# Designing a minibinder against ribosomal protein S27a

The target is ribosomal protein S27a: MTSLYKTFFETEPLDRPVPRPRLGGDPLHLWCKTTTGKTISLKVGLLYTVDNVKSVLQDKEGIPHDQQRLIYAGKQMEDGRTLSSYKVPNNATIHLALRLAGC

The starting minibinder is: SHKLKEALRLQREIVKLFLRSVENGDSSLKREIRRKQDENFRVFMQLSEEQQEEVFEFMSILTRIVMGGGSVEGMRRLIRLLERAINQ

This is the structural model for those sequences.
């Protein structure tokens, strides 16, 4: 679907190129430790909702949104809530547990 | 660590369902696998962060087995690892 990478890295016609995240707020970096065995670097924003983060992960890793369970500080993060509402600091680690389909 | 053992037992049941699905070619177990994963996740969320990390590692092993083609031997080994962890 929509790539949030393009949103964060498109320059505006200003004196200098500055990333302008229109939907996401101030930039935020996350580490995402997944049950696939990977730790993924994410560039997101404080005003991203949890389901926006899941869309970034789907675009980057091909993990369907409905298979993703995101966990921060021992608590499941709910779709529709923003990262700022969970007080996620820069360079935080979140966990991604995949819901596996049956064989 | 009653909750931890409950999560580990549920994880073992999930692995057994995957193993049975693969051995028998039985896709009818998908609903039961989903229900057990949801149940296990509810218990998982009641654990301490340290206990969550332990269970997360077992979830990771299963995920890699399933994504790598669903090795029967891999699943049997994972069941044995879970049994040891439950009996500690």
């Amino acid at each position: 679907m929509t790539s949030l990478y393009k949103t964060f890295f498109e320059t505006e016609p200003l004196d200098r190129p500055v990333p302008r995240p229109r939907l996401g707020g101030d930039p935020l970096h996350l580490w995402c430790k997944t049950t696939t065995g990977k730790t993924i670097s994410l560039k997101v924003g404080l005003l991203y909702t949890v389901d926006n983060v899941k869309s970034v992960l789907q675009d980057k890793e091909g993990i369907p949104h409905d298979q993703q369970r995101l966990i921060y500080a021992g608590k499941q993060m709910e779709d529709g809530r923003t990262l700022s509402s969970y007080k996620v600091p820069n360079n935080a680690t979140i966990h991604l547990a995949l819901r596996l389909a049956g064989c | 660590s009653h909750k931890l053992k409950e999560a580990l037992r549920l994880q073992r049941e999930i692995v057994k369902l995957f193993l049975r699905s693969v051995e028998n070619g039985d896709s009818s177990l998908k609903r039961e696998i989903r229900r057990k994963q949801d149940e296990n996740f509810r218990v998982f969320m009641q654990l301490s962060e340290e206990q969550q990390e332990e269970v997360f590692e077992f979830m990771s092993i299963l995920t890699r087995i399933v994504m790598g083609g669903g090795s029967v031997e891999g699943m049997r080994r994972l069941i044995r690892l879970l049994e040891r962890a439950i009996n500690q």

All structures and outcomes here are model predictions, and none is an experimental result.

## The target's tail and sheet

Round 1 mutates binder Phe18 to leucine, and the Phe18Leu variant is predicted to bind far less strongly than the reference, our best design so far. In helix 1, the phenylalanine lies against the target's tail, from Leu100 to Cys103. Leucine instead meets target Leu4 and Phe8, while binder Leu62, Thr63 and Val66 all lose target Leu100. The broad ring may be what holds the tail in place.

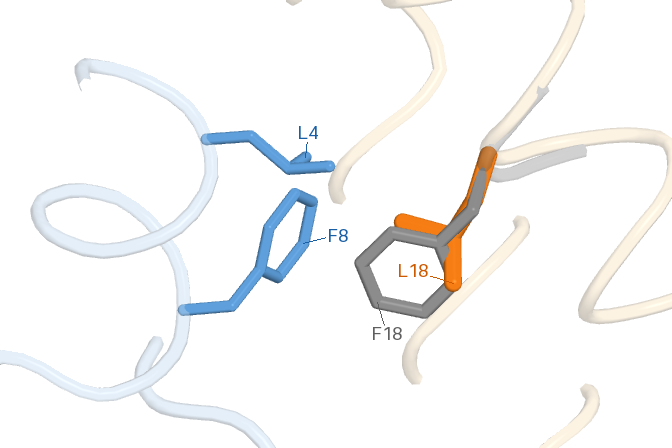
Phe18Leu near target Leu4 and Phe8, with the old side chain gray, the new one orange and target residues blue. Each close-up shows one of several predicted models, with close polar atoms joined by dashes; some don't hold up in repeat predictions, and the text doesn't count them.

With Phe56Ala in place in round 2, predicted binding is far worse than the reference's. This helix 3 ring spans target Lys33 to Thr35 and His95 to Ala97. With alanine, the model cannot place the binder reliably, suggesting that the ring is a central anchor.

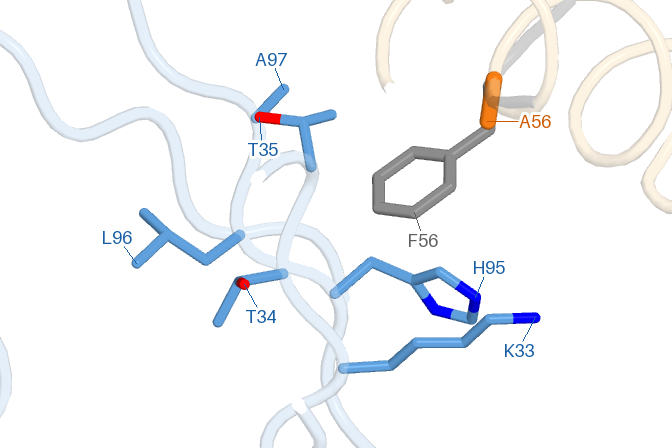
Phe56Ala laid onto the earlier pose, with target Lys33 to Thr35 and His95 to Ala97.

## Acidic side chains at the interface

Round 3 brings a binder carrying Asp38Glu, which roughly matches the reference in predicted binding. Either acid reaches from helix 2 to form salt bridges with target Arg69 and Arg99, whose flexible side chains probably absorb the extra length. Asp38 stays.

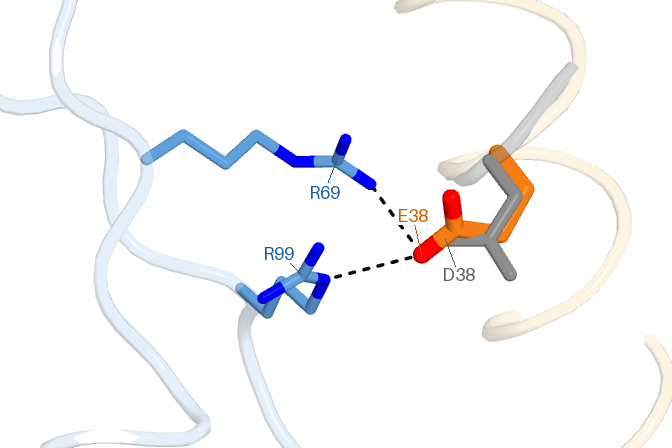
Asp38Glu with target Arg69 and Arg99.

According to the model, Glu49Trp in round 4 sharply decreases binding. The helix 3 glutamate rests on target Ala73 and hydrogen-bonds to the backbone of Gly74. Tryptophan gives up that bond and lies against target Gly74 and His95, so this loop may be a poor fit for a bulky ring.

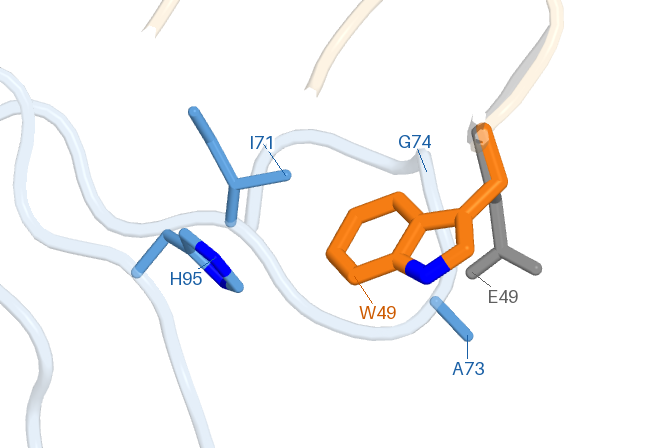
Glu49Trp with target Ala73, Gly74 and His95.

## Around the tip of the tail

In round 5, the Lys30Ile variant is expected to bind far less strongly than the reference. The helix 2 lysine touches target Gly102, whereas isoleucine contacts target Phe8, and binder Phe18 loses Gly102 too. A branched hydrophobic residue here appears to disturb how the tail sits.

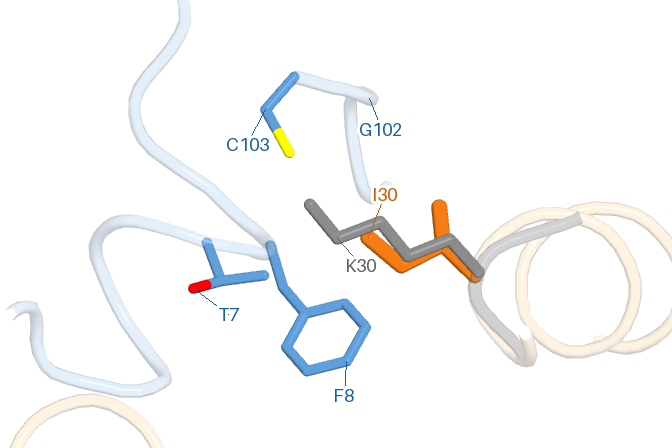
Lys30Ile with target Phe8, Gly102 and Cys103.

With Val22Ala in round 6, the modelled binder engages the target about as well as the reference. Shortening this helix 1 side chain removes its contact with target Cys103, which seems to contribute little. The mutation is not kept.

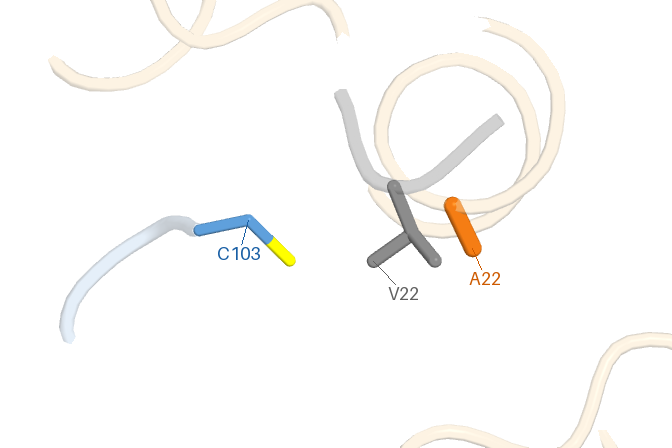
Val22Ala beside target Cys103.

Round 7's binder carries Lys30Arg and comes out level with the reference in predicted binding. Arginine is long and positive like lysine, and it preserves the contact with target Gly102 that isoleucine loses. Lys30 remains.

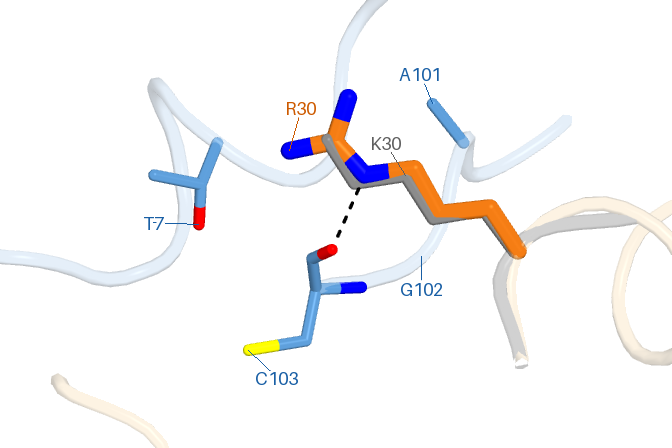
Lys30Arg with target Ala101, Gly102 and Cys103.

## The sheet, the threonine loop and their surroundings

The model indicates that Phe41Met, in round 8, decreases binding. From helix 2, phenylalanine covers target Arg69, Ile71 and Gln76, but methionine reaches only Arg69. Both are hydrophobic, so the ring's width is probably what matters.

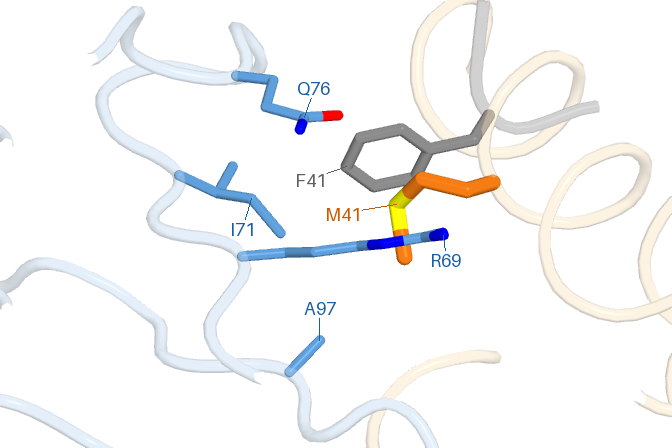
Phe41Met with target Arg69, Ile71 and Gln76.

Round 9 tests Arg64Gln, and the variant is predicted to bind more strongly than the reference. Both side chains touch target Thr36 from helix 3. Nearby, binder Ser60 gains a hydrogen bond to the backbone of target Thr35, although binder Val66 loses target Leu100. The smaller, neutral glutamine may let the helix settle against this threonine loop. This design becomes the reference.

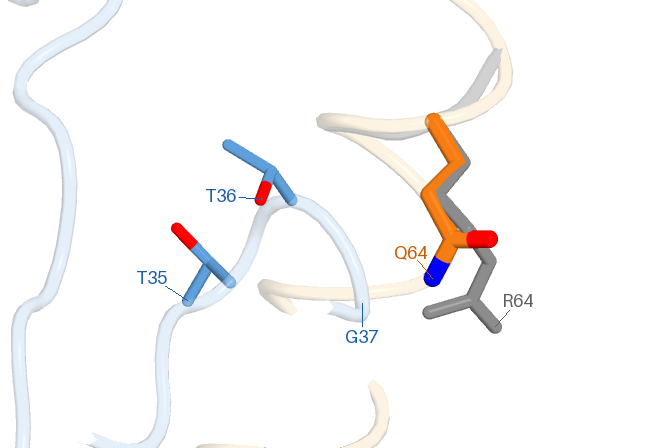
Arg64Gln with target Thr35, Thr36 and Gly37.

With Lys30Arg added to the new reference in round 10, computed binding is about the same. Lysine now touches target Ala101 as well as Gly102, and arginine keeps only Gly102, at no apparent cost. Lysine is retained.

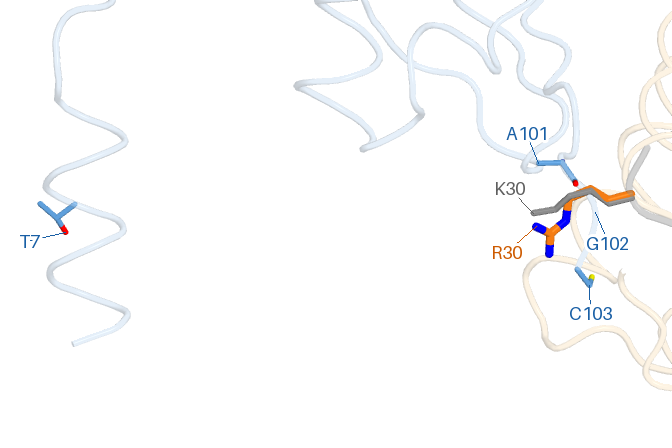
Lys30Arg beside target Ala101 and Gly102.

In round 11, a binder carrying Ser60Leu falls far short of the reference in predicted binding. Leucine touches target Thr35 and Gly37 but has no hydroxyl to hydrogen-bond with the Thr35 backbone. Binder Gln64 also loses target Thr36, as though the added bulk pushes helix 3 off the loop.

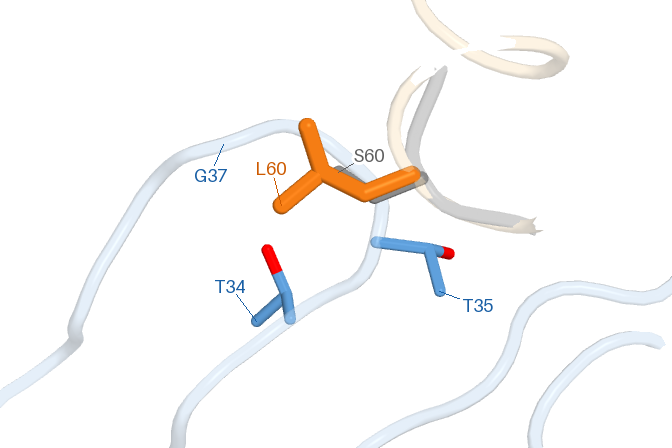
Ser60Leu with target Thr34, Thr35 and Gly37.

By the model's estimate, Leu62Val in round 12 weakens binding. The helix 3 leucine sits against target Leu100, which the shorter valine hardly reaches, and binder Phe18 loses target Gly102. Binder Val66 regains target Leu100 and binder Gln37 gains a hydrogen bond to the target's Ala101 backbone, but these apparently do not compensate. Valine's poorer fit to helices may also contribute.

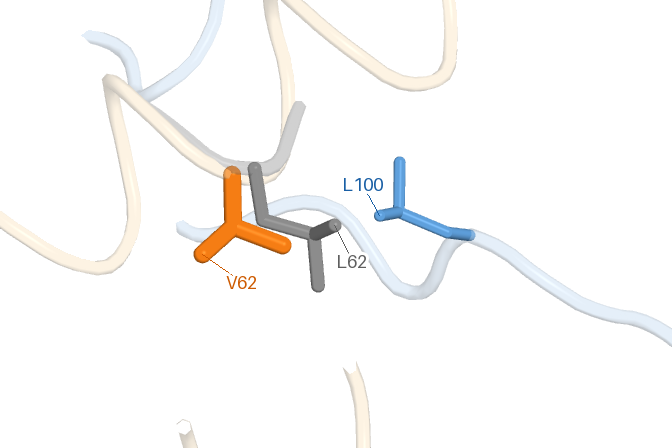
Leu62Val beside target Leu100.

The Met67Arg variant of round 13 is expected to bind less strongly than the reference. The helix 3 methionine contacts target Tyr5 and Thr36. Arginine keeps only Thr36, and binder Thr63 loses its own contact with that residue. A charged group probably suits this partly aromatic surface less well.

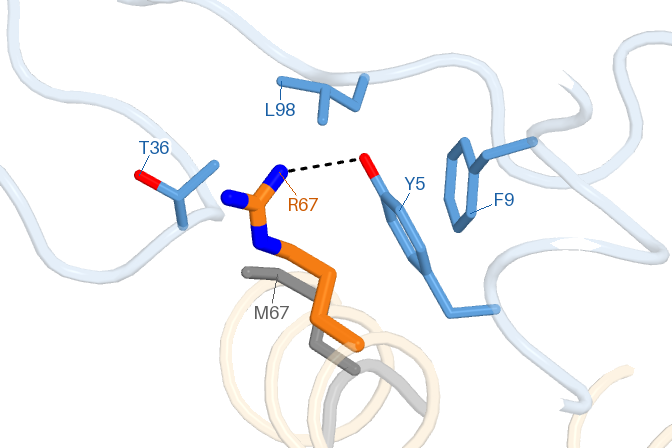
Met67Arg with target Tyr5, Phe9, Thr36 and Leu98.

## The arginine patch

With Arg34Leu in round 14, the target is predicted to be engaged better than by the reference. In helix 2, binder Arg34 puts a positive charge close to target Arg99. Leucine removes that likely repulsion and nestles against target Glu10, Arg99 and Ala101.

Binder Ile33 also gains target Ala101, and binder Val66 gains target Cys103. Meanwhile, binder Leu62 loses target Leu100 and binder Met67 loses target Thr36, so neither of those contacts seems indispensable. The new reference carries both Arg34Leu and Arg64Gln.

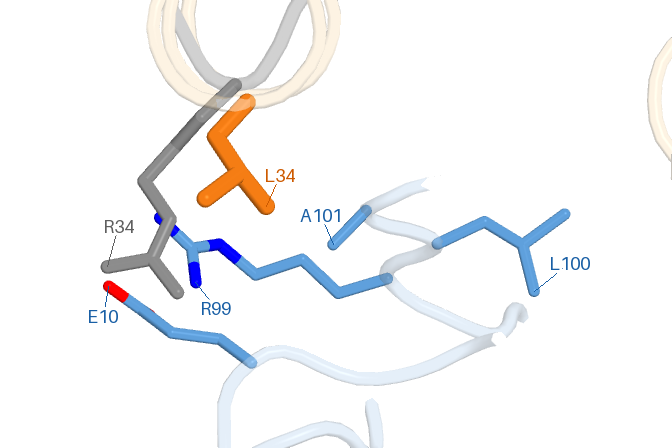
Arg34Leu with target Glu10, Arg99 and Ala101.

Round 15's binder, carrying Asp38Gln, underperforms the reference in modelled binding. The salt bridges to target Arg69 and Arg99 disappear, and glutamine only grazes Arg69, though binder Met67 recovers target Thr36. Since the similarly sized glutamate is tolerated in round 3, the missing negative charge is the likely cause.

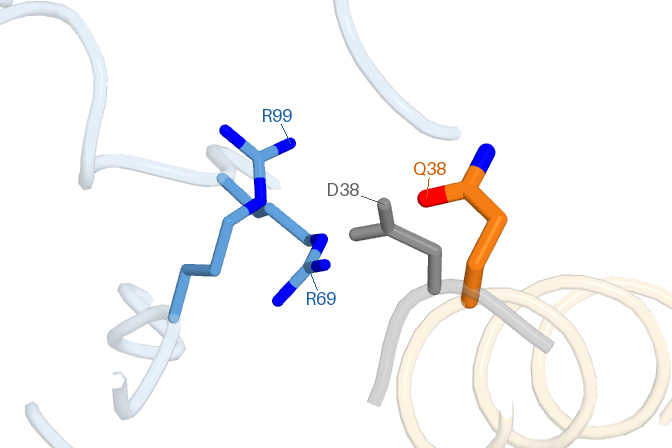
Asp38Gln with target Arg69 and Arg99.

## From the binder's outer surface to the interface core

According to the model, Asn87Arg in round 16 leaves binding essentially unaffected. Neither side chain makes a lasting contact with the target from this spot in helix 4. The mutation is not carried forward.

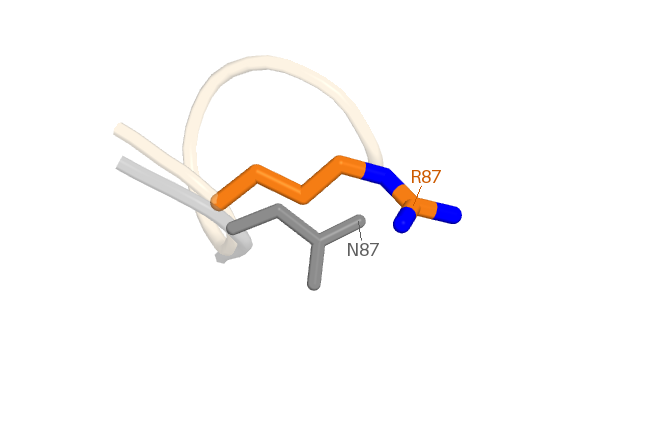
Asn87Arg, with no target residue close enough to be drawn.

In round 17, the Thr63Trp variant is predicted to bind far less strongly than the reference. The helix 3 threonine fits among target Thr35, Thr36 and Leu100, and tryptophan adds Leu98. However, binder Val22, Leu34 and Gln64 lose target Cys103, Glu10 and Thr36, respectively. The large ring seems to gain its contact by prying apart the surrounding interface.

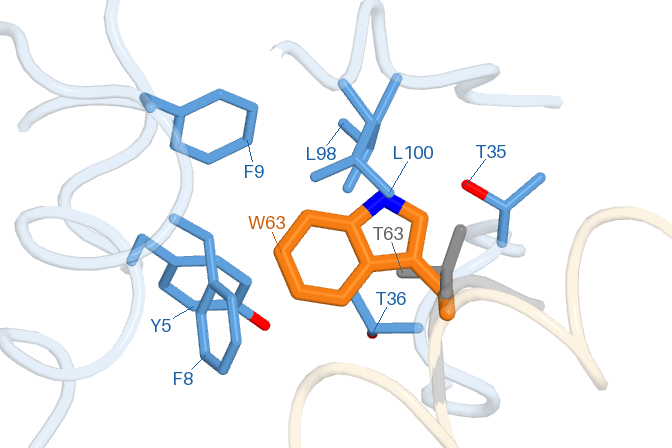
Thr63Trp with target Thr35, Thr36, Leu98 and Leu100.

With Phe56Met in round 18, computed binding is worse than the reference's. Of the target patch under the ring, methionine retains only His95. Binder Glu53 also loses its salt bridge to target Lys33 and its hydrogen bond to His95. Together with the alanine result, this suggests that the ring both fills the site and positions its polar neighbor.

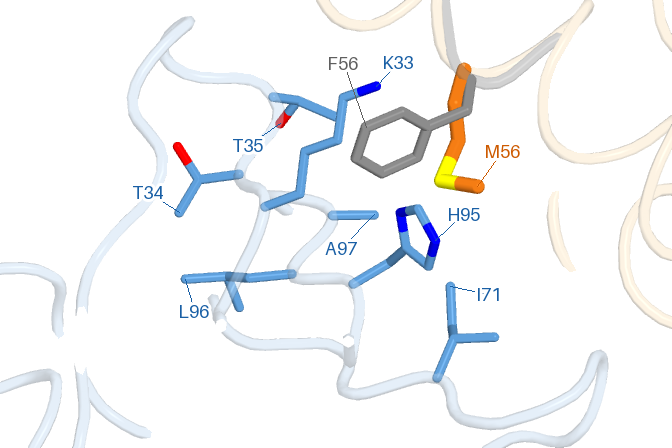
Phe56Met with target Lys33 to Thr35 and His95 to Ala97.

## The whole interface

The best design combines Arg34Leu and Arg64Gln. It is predicted to bind far better than the starting minibinder, and its interface is modelled with confidence.

Its sequence is: SHKLKEALRLQREIVKLFLRSVENGDSSLKREILRKQDENFRVFMQLSEEQQEEVFEFMSILTQIVMGGGSVEGMRRLIRLLERAINQ

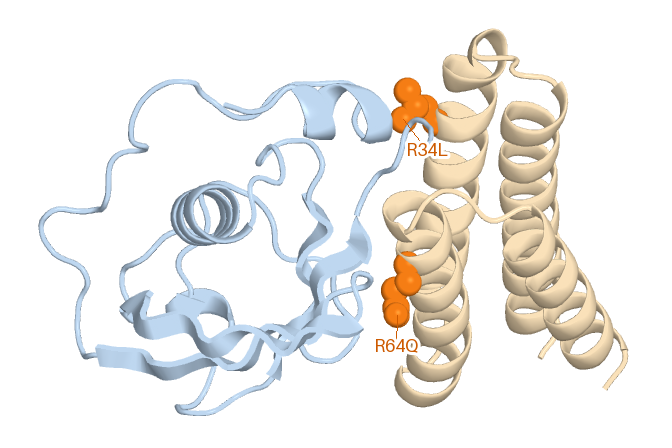
The final complex, with the target pale blue, the binder pale orange and the side chains that differ from the start as orange spheres.

The predictions favor a binder built around aromatic rings: Phe18 on the target's tail, Phe41 over target Ile71 and its neighbors, and Phe56 across the strands bearing target Lys33 and His95. Every smaller replacement tried at these positions lowers predicted binding.

Near the target's Arg69 and Arg99, they favor an acid at binder position 38 and leucine over a positive charge at 34. Along the target's threonine loop, they favor compact polar residues at binder positions 60 and 63, and glutamine over arginine at 64. Elsewhere on the binder, lysine or arginine suits position 30, glutamate 49, leucine 62 and methionine 67, while 22 and 87 tolerate the changes tried.

The models argue against bulky hydrophobic residues at binder positions 49, 60 and 63, isoleucine at 30, valine at 62 and arginine at 67. On this target, they favor side chains that fit while leaving the surrounding contacts largely intact.